# Side-chain changes in a minibinder against a sulfur carrier protein

The target was the sulfur carrier protein from Streptoalloteichus.

Target sequence: MRVRVNGEDREFAEAATVADVLVAFGTPAAGVAVAMDGDVVPRGVWQSTPLRDGATVEVLTAVQGG

Starting binder sequence: SELARALRGASPELRRFTFSLLRWARDEIEALGGAERIDKEAVDDFIGAVRAINQYLVRRMTPEQRRALNPRVDEAIRRLREIKAQ

This is the structural model for those sequences.
């Protein structure tokens, strides 16, 4: 399935979760937030929140300069 | 509310994201504050996440919208620091 992550299209398995997006991005640092389709997804449910085909995911960090 | 009024001119997406942050912060503060044992690393992680979303939001807001949002975010962080200090 296709998911847009931080504006870039990525492909994931059909059973993929929000946690799988973070693995693809590498190990998240402290202060990471995730939103899917404009709704914040709490860390406690990343592993249990399935991705949807065509979803937009924002992975946000508090790192200045990028 | 003052925030809802300030956001009247904002895109539906920006409004949705802003209120999602505030609801999530409220719910997480309640959960962390009610825990039998305070996980201080979890509190620090959550403060960082609140800051990350706030940085995203304020870059997309007018000065008026930021002034309406900032007290809500500051209060959330203050509450979390109080929980950590217990």
């Amino acid at each position: 399935m296709r998911v847009r992550v931080n504006g870039e299209d990525r492909e994931f398995a059909e059973a993929a979760t929000v946690a799988d997006v973070l693995v693809a991005f590498g190990t998240p640092a402290a202060g990471v937030a995730v939103a899917m389709d404009g709704d914040v997804v709490p860390r406690g449910v990343w592993q249990s929140t399935p991705l949807r085909d065509g979803a937009t995911v924002e992975v946000l960090t508090a790192v200045q300069g990028g | 509310s003052e925030l809802a009024r300030a956001l009247r001119g904002a895109s539906p997406e920006l409004r949705r994201f802003t209120f999602s942050l505030l609801r999530w912060a409220r719910d997480e503060i309640e959960a962390l504050g009610g825990a039998e044992r305070i996980d201080k690393e979890a509190v620090d992680d959550f403060i960082g996440a609140v800051r990350a979303i706030n940085q995203y939001l304020v870059r997309r807001m007018t000065p008026e919208q930021r002034r309406a949002l900032n007290p809500r975010v500051d209060e959330a962080i203050r509450r979390l620091r109080e929980i950590k200090a217990q």

All structures and outcomes described here were computed, and none was measured.

## A to F at position 52

The first candidate replaced binder A52, which lay in helix 3 against target L60, T61 and A62, with F. The change was predicted to make the binder far less potent than the starting design, which remained the baseline. No reliable bound arrangement emerged, suggesting that a site fitted to a methyl group had no room for a ring.

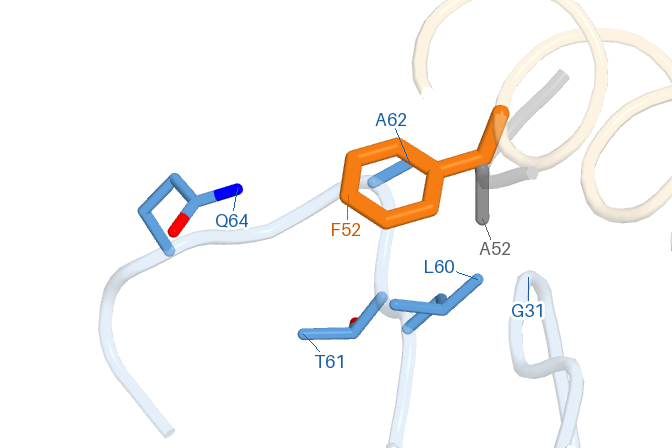
A to F at position 52, with the old side chain gray, the new one orange, and target G31, L60, T61, A62 and Q64 blue. Each close-up shows one of several predicted models, with close polar atoms joined by dashes; the description keeps to bonds found in a majority of the models.

## A to M at position 49 and Q to K at position 55

Binder A49 rested on target A33, and binder Q55 on target A62. With M and K in their respective places, predicted association was strongly disfavored relative to the baseline. The binder could not be placed with confidence. Crowding by methionine was plausible, but the effects of the two changes could not be separated.

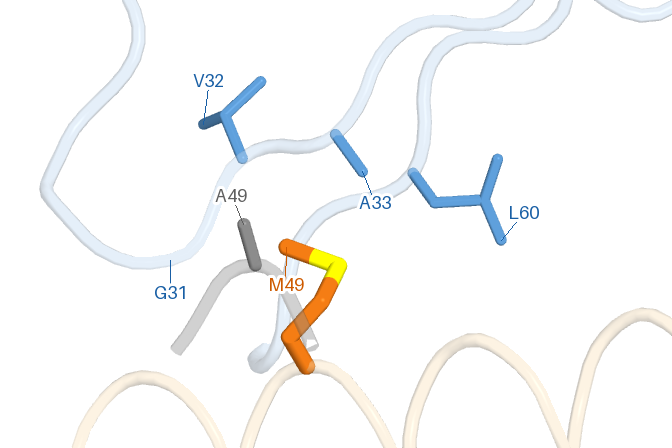
A to M at position 49, with target G31, V32, A33 and L60.

## S to Y at position 20

In helix 2, binder S20 formed a hydrogen bond to the backbone of target V40. The computed verdict on its replacement by Y was severely detrimental. The complex was left undefined, probably because tyrosine was too large to sit where serine had approached the target's main chain.

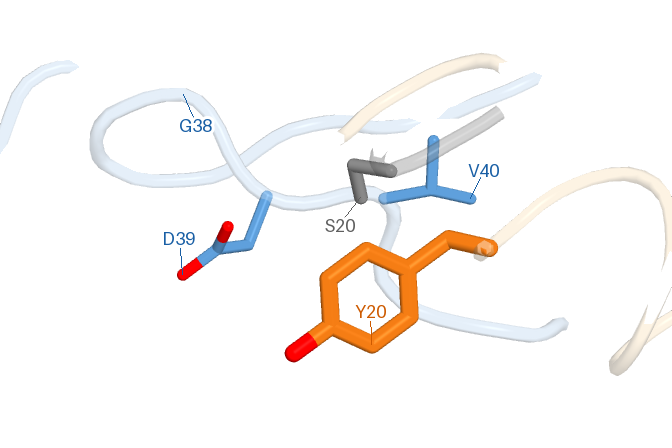
S to Y at position 20, with target G38, D39 and V40.

## Q to Y at position 55

This candidate put Y in place of binder Q55, which leaned on target A62. In the prediction, it underperformed the baseline. The tyrosine only grazed target G66, so it appeared to have given up the earlier packing for little in return.

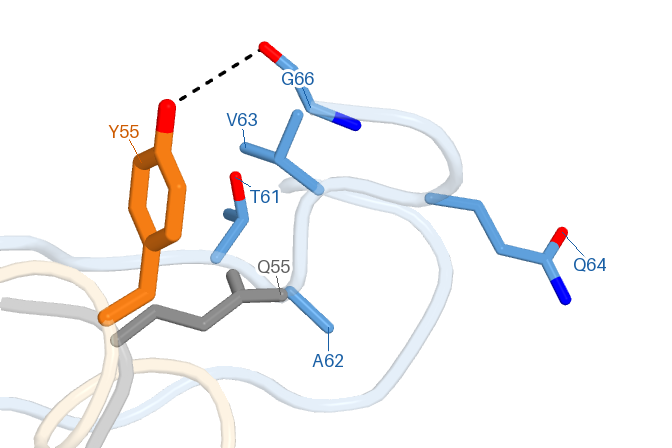
Q to Y at position 55, with target T61, A62, V63, Q64 and G66.

## D to Q at position 45

Binder D45, in helix 3 beside target loop residue A30, became Q. The change was expected to lower binding potency relative to the baseline. The glutamine lay against target R43, whose positive charge was probably better matched by a carboxylate than by a neutral amide.

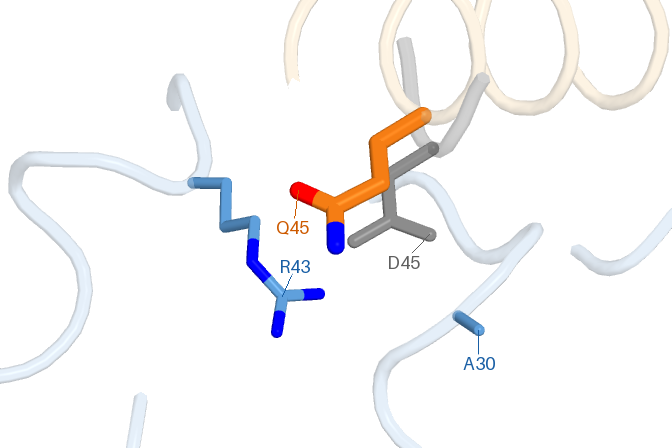
D to Q at position 45, with target A30 and R43.

## A to D at position 49

Binder A49, the partner of target A33, was next changed alone, to D. Modelled association was heavily disfavored relative to the baseline, and no dependable binding geometry was found. Burying a charge against a nonpolar strand residue is costly, although added bulk would account for both this candidate and the one containing methionine.

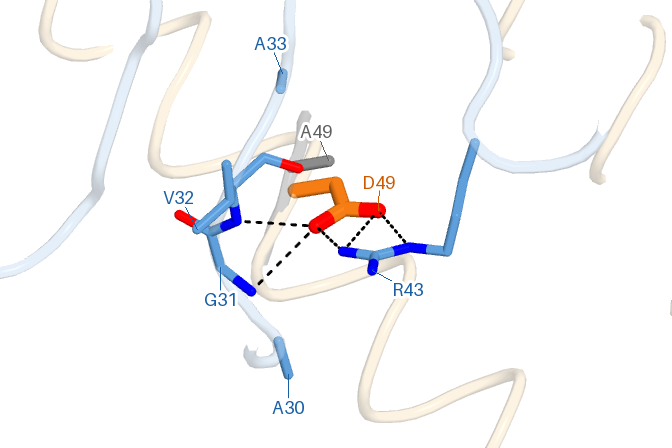
A to D at position 49, with target A30, G31, V32, A33 and R43.

## S to M at position 20

Flexible, nonpolar M replaced binder S20 and the hydroxyl that bonded to the backbone of target V40. The variant was computed to be highly detrimental, and its placement on the target was uncertain. Together with the tyrosine result, this implied a need for a short side chain able to hydrogen-bond at close range.

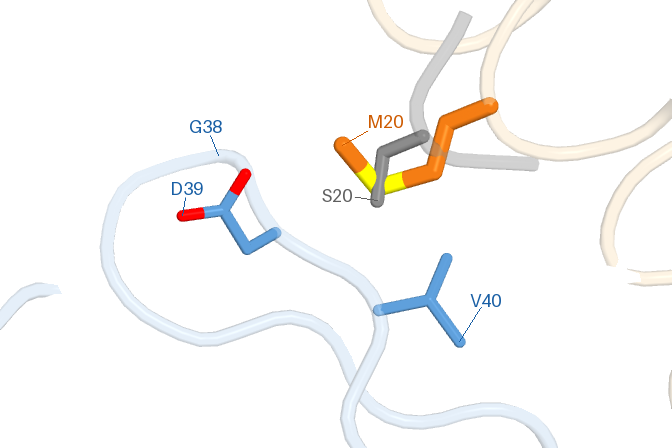
S to M at position 20, with target G38, D39 and V40.

## Q to H at position 65

Binder Q65, a helix 4 residue without persistent target contact, became H. The candidate was predicted to underperform the baseline by a wide margin. It yielded no trustworthy complex, a result that the contacts did not explain.

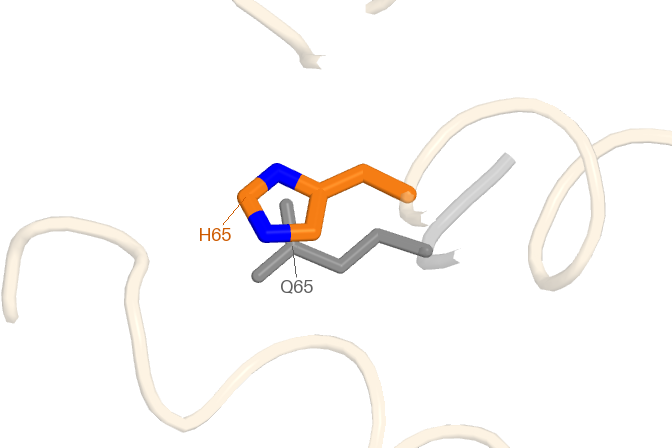
Q to H at position 65, with no target residue near enough to be drawn.

## N to H at position 54

H was also introduced at binder N54, which lay in helix 3 and made no lasting contact with the target. The change was predicted to render the binder more potent, and this candidate became the baseline. The histidine likewise had no regular target partner, so any benefit was presumably indirect, perhaps through the seating of its helix.

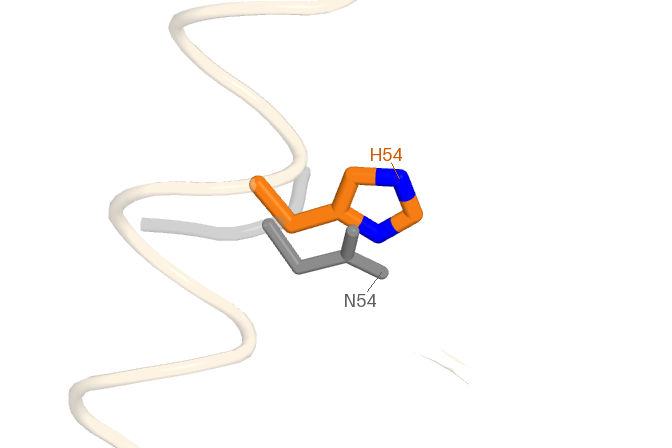
N to H at position 54, with no target residue near enough to be drawn.

## I to M at position 53 and Y to F at position 56

In the new baseline, binder I53 touched target A33 and V40, while binder Y56 lay against target E58 and L60. For the candidate carrying M53 and F56, computed association was strongly disfavored. F56 kept both neighbors, but M53 exchanged target A33 for L60, and binder R16 lost its hydrogen bond to the backbone of target D37. Replacing a branched side chain with a longer one may have shifted the binder, although this pair isolated neither change.

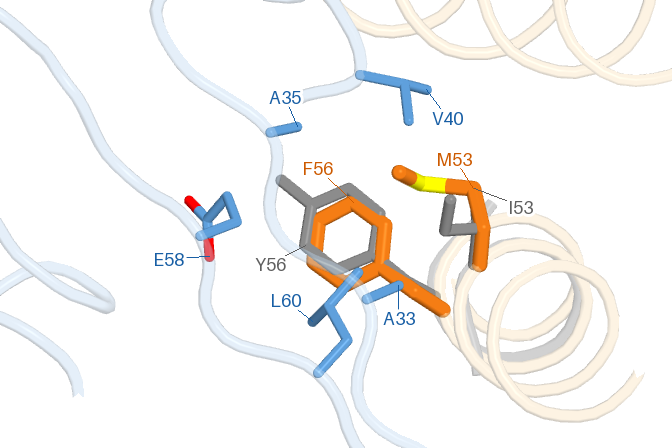
I to M at position 53 and Y to F at position 56, with target A33, A35, V40, E58 and L60.

## D to T at position 45 and Q to M at position 55

By this stage, binder D45 formed a salt bridge with target R43 and a hydrogen bond to the backbone of target G31. Binder Q55 touched target A62 and bonded to the backbone of target V63. Changing them to T and M drew a predicted verdict of severely detrimental, with no well-defined complex. Loss of these polar anchors was a likely cause, though the share of each was unknown.

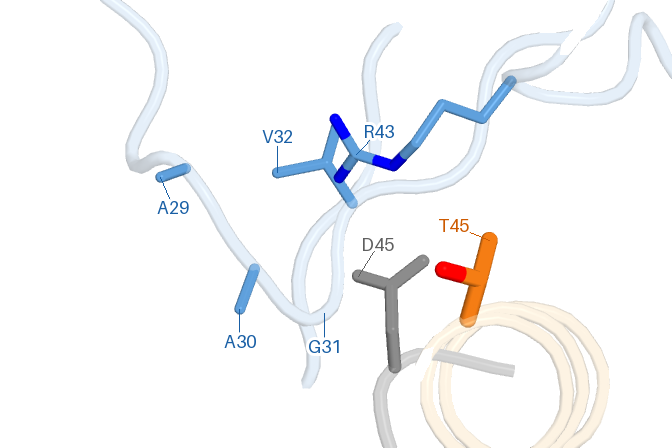
D to T at position 45, laid onto the earlier design's pose, with target A29, A30, G31, V32 and R43.

## R to K at position 26

Binder R26, in helix 2 and without a consistent target partner, became K. The modelled binder performed much like the baseline, and the change was not kept. Lysine also formed no stable contact, and it preserved the positive charge, which probably explained the tolerance.

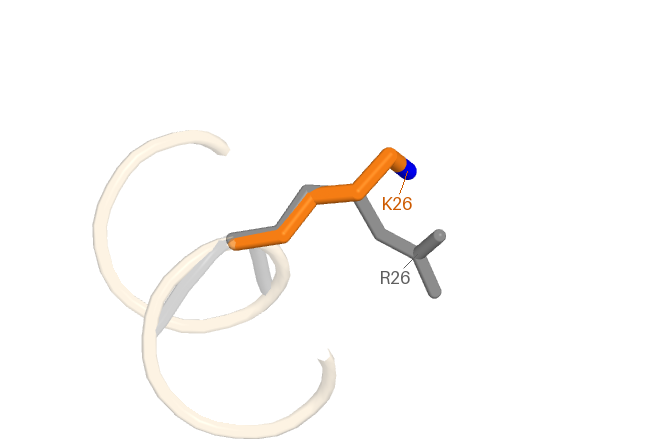
R to K at position 26, with no target residue near enough to be drawn.

## E to Y at position 13

Y replaced binder E13, another helix 2 residue lacking sustained target contact. The change was expected to increase binding potency and was carried forward alongside H54. The ring settled against target loop residues D37 and G38. Elsewhere, binder Y56 gained a hydrogen bond to target E58, while binder F17 lost contact with target V40. The benefit may have come from added packing and from removing a negative charge near an acidic loop.

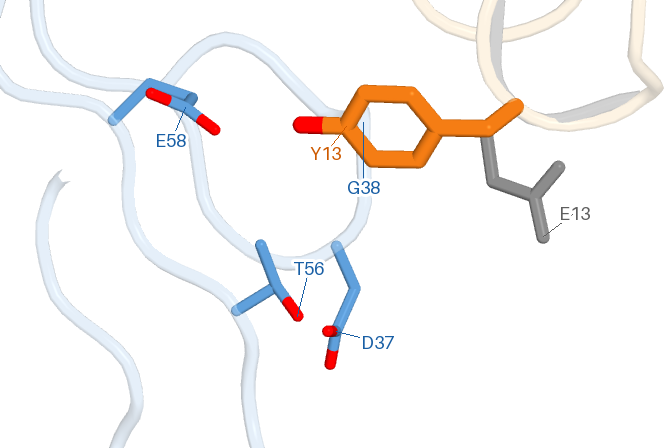
E to Y at position 13, with target D37, G38, T56 and E58.

## L to F at position 21 and F to L at position 46

This candidate swapped the side chains of binder L21, which brushed target V40, and binder F46, which had no regular target contact. Predicted association was favored over the baseline, and both changes were retained. F21 still only skimmed V40, and L46 gained no partner, but binder F17 regained target V40 and lost target L60. The pair may have acted by repacking helices 2 and 3, and neither could be credited alone.

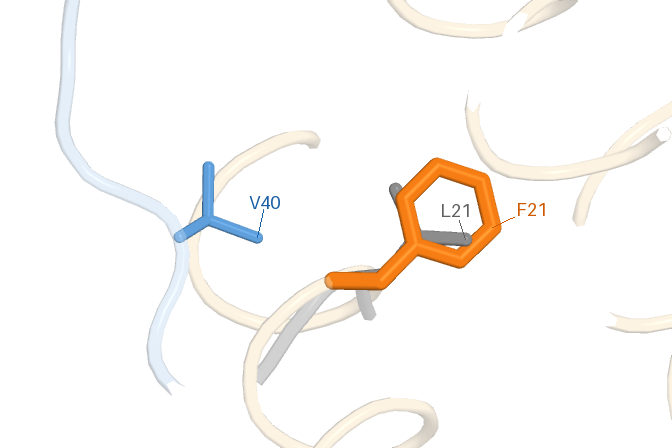
L to F at position 21, with target V40.

## G to S at position 48

Binder G48, in helix 3 and in marginal contact with target G31 and A62, became S. The computed effect was inconsequential, and the baseline stood. Serine pressed against target G31, but binder D45 lost its hydrogen bond to that residue and its salt bridge with target R43. The gain and losses may have cancelled.

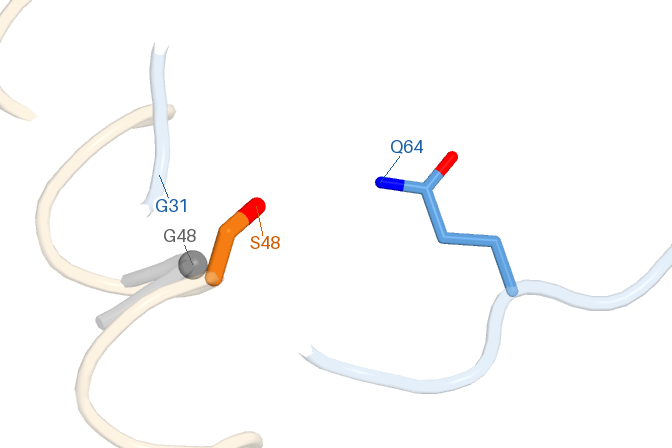
G to S at position 48, with target G31 and Q64.

## Y to F at position 56

Binder Y56, which lay against target E58 and L60 and hydrogen-bonded to the former, was changed alone to F. The candidate was predicted to perform like the baseline, so tyrosine stayed. Phenylalanine kept the packing without the hydrogen bond, suggesting that the ring mattered more than the hydroxyl. This also pointed to M53 as the likelier liability in the earlier pair, although the baselines differed.

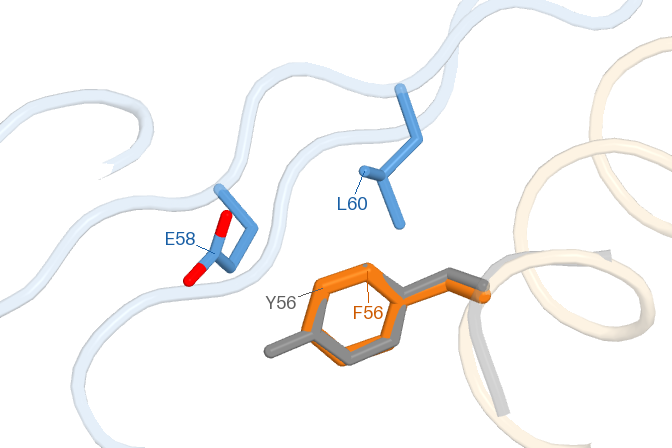
Y to F at position 56, with target E58 and L60.

## The resulting design and the target's preferences

The best design combined E to Y at position 13, L to F at position 21, F to L at position 46 and N to H at position 54. It was predicted to far outperform the starting binder, and its interface was modelled with confidence.

Final binder sequence: SELARALRGASPYLRRFTFSFLRWARDEIEALGGAERIDKEAVDDLIGAVRAIHQYLVRRMTPEQRRALNPRVDEAIRRLREIKAQ

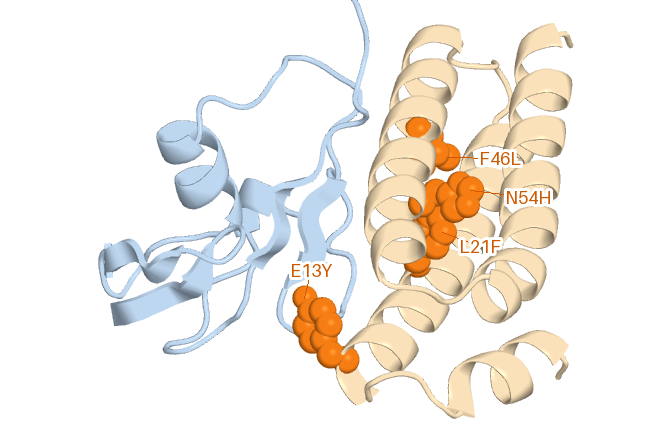
The whole final complex, with the target pale blue, the binder pale orange, and side chains that differ from the start as orange spheres.

The predictions favored a binder that covered the target's nonpolar strand residues with helices 2 and 3 and made polar contacts with the surrounding loops. On helix 2, this meant aromatic rings at position 13 (against target D37 and G38), position 17 (target A35, G38 and V40) and position 24 (target V40 and P42). Binder R16 engaged target D39 and the D37 backbone, and a small serine at position 20 reached the backbone of target V40. Positions 16, 17 and 24 were never varied, so their roles rested on modelled contacts alone.

On helix 3, the predictions favored an acid at position 45 near target R43, alanines at the close-fitting positions 49 and 52, and glutamine at position 55 beside target A62 and V63. Position 56 accepted either tyrosine or phenylalanine over target L60, while isoleucine appeared preferable at position 53. The predictions argued against bulk at positions 20, 49 and 52, and against giving up the polar contacts at 45 and 55. Residues with little or no target contact also counted, since H54 and the pairing of F21 with L46 were favored, whereas histidine at position 65 was strongly disfavored.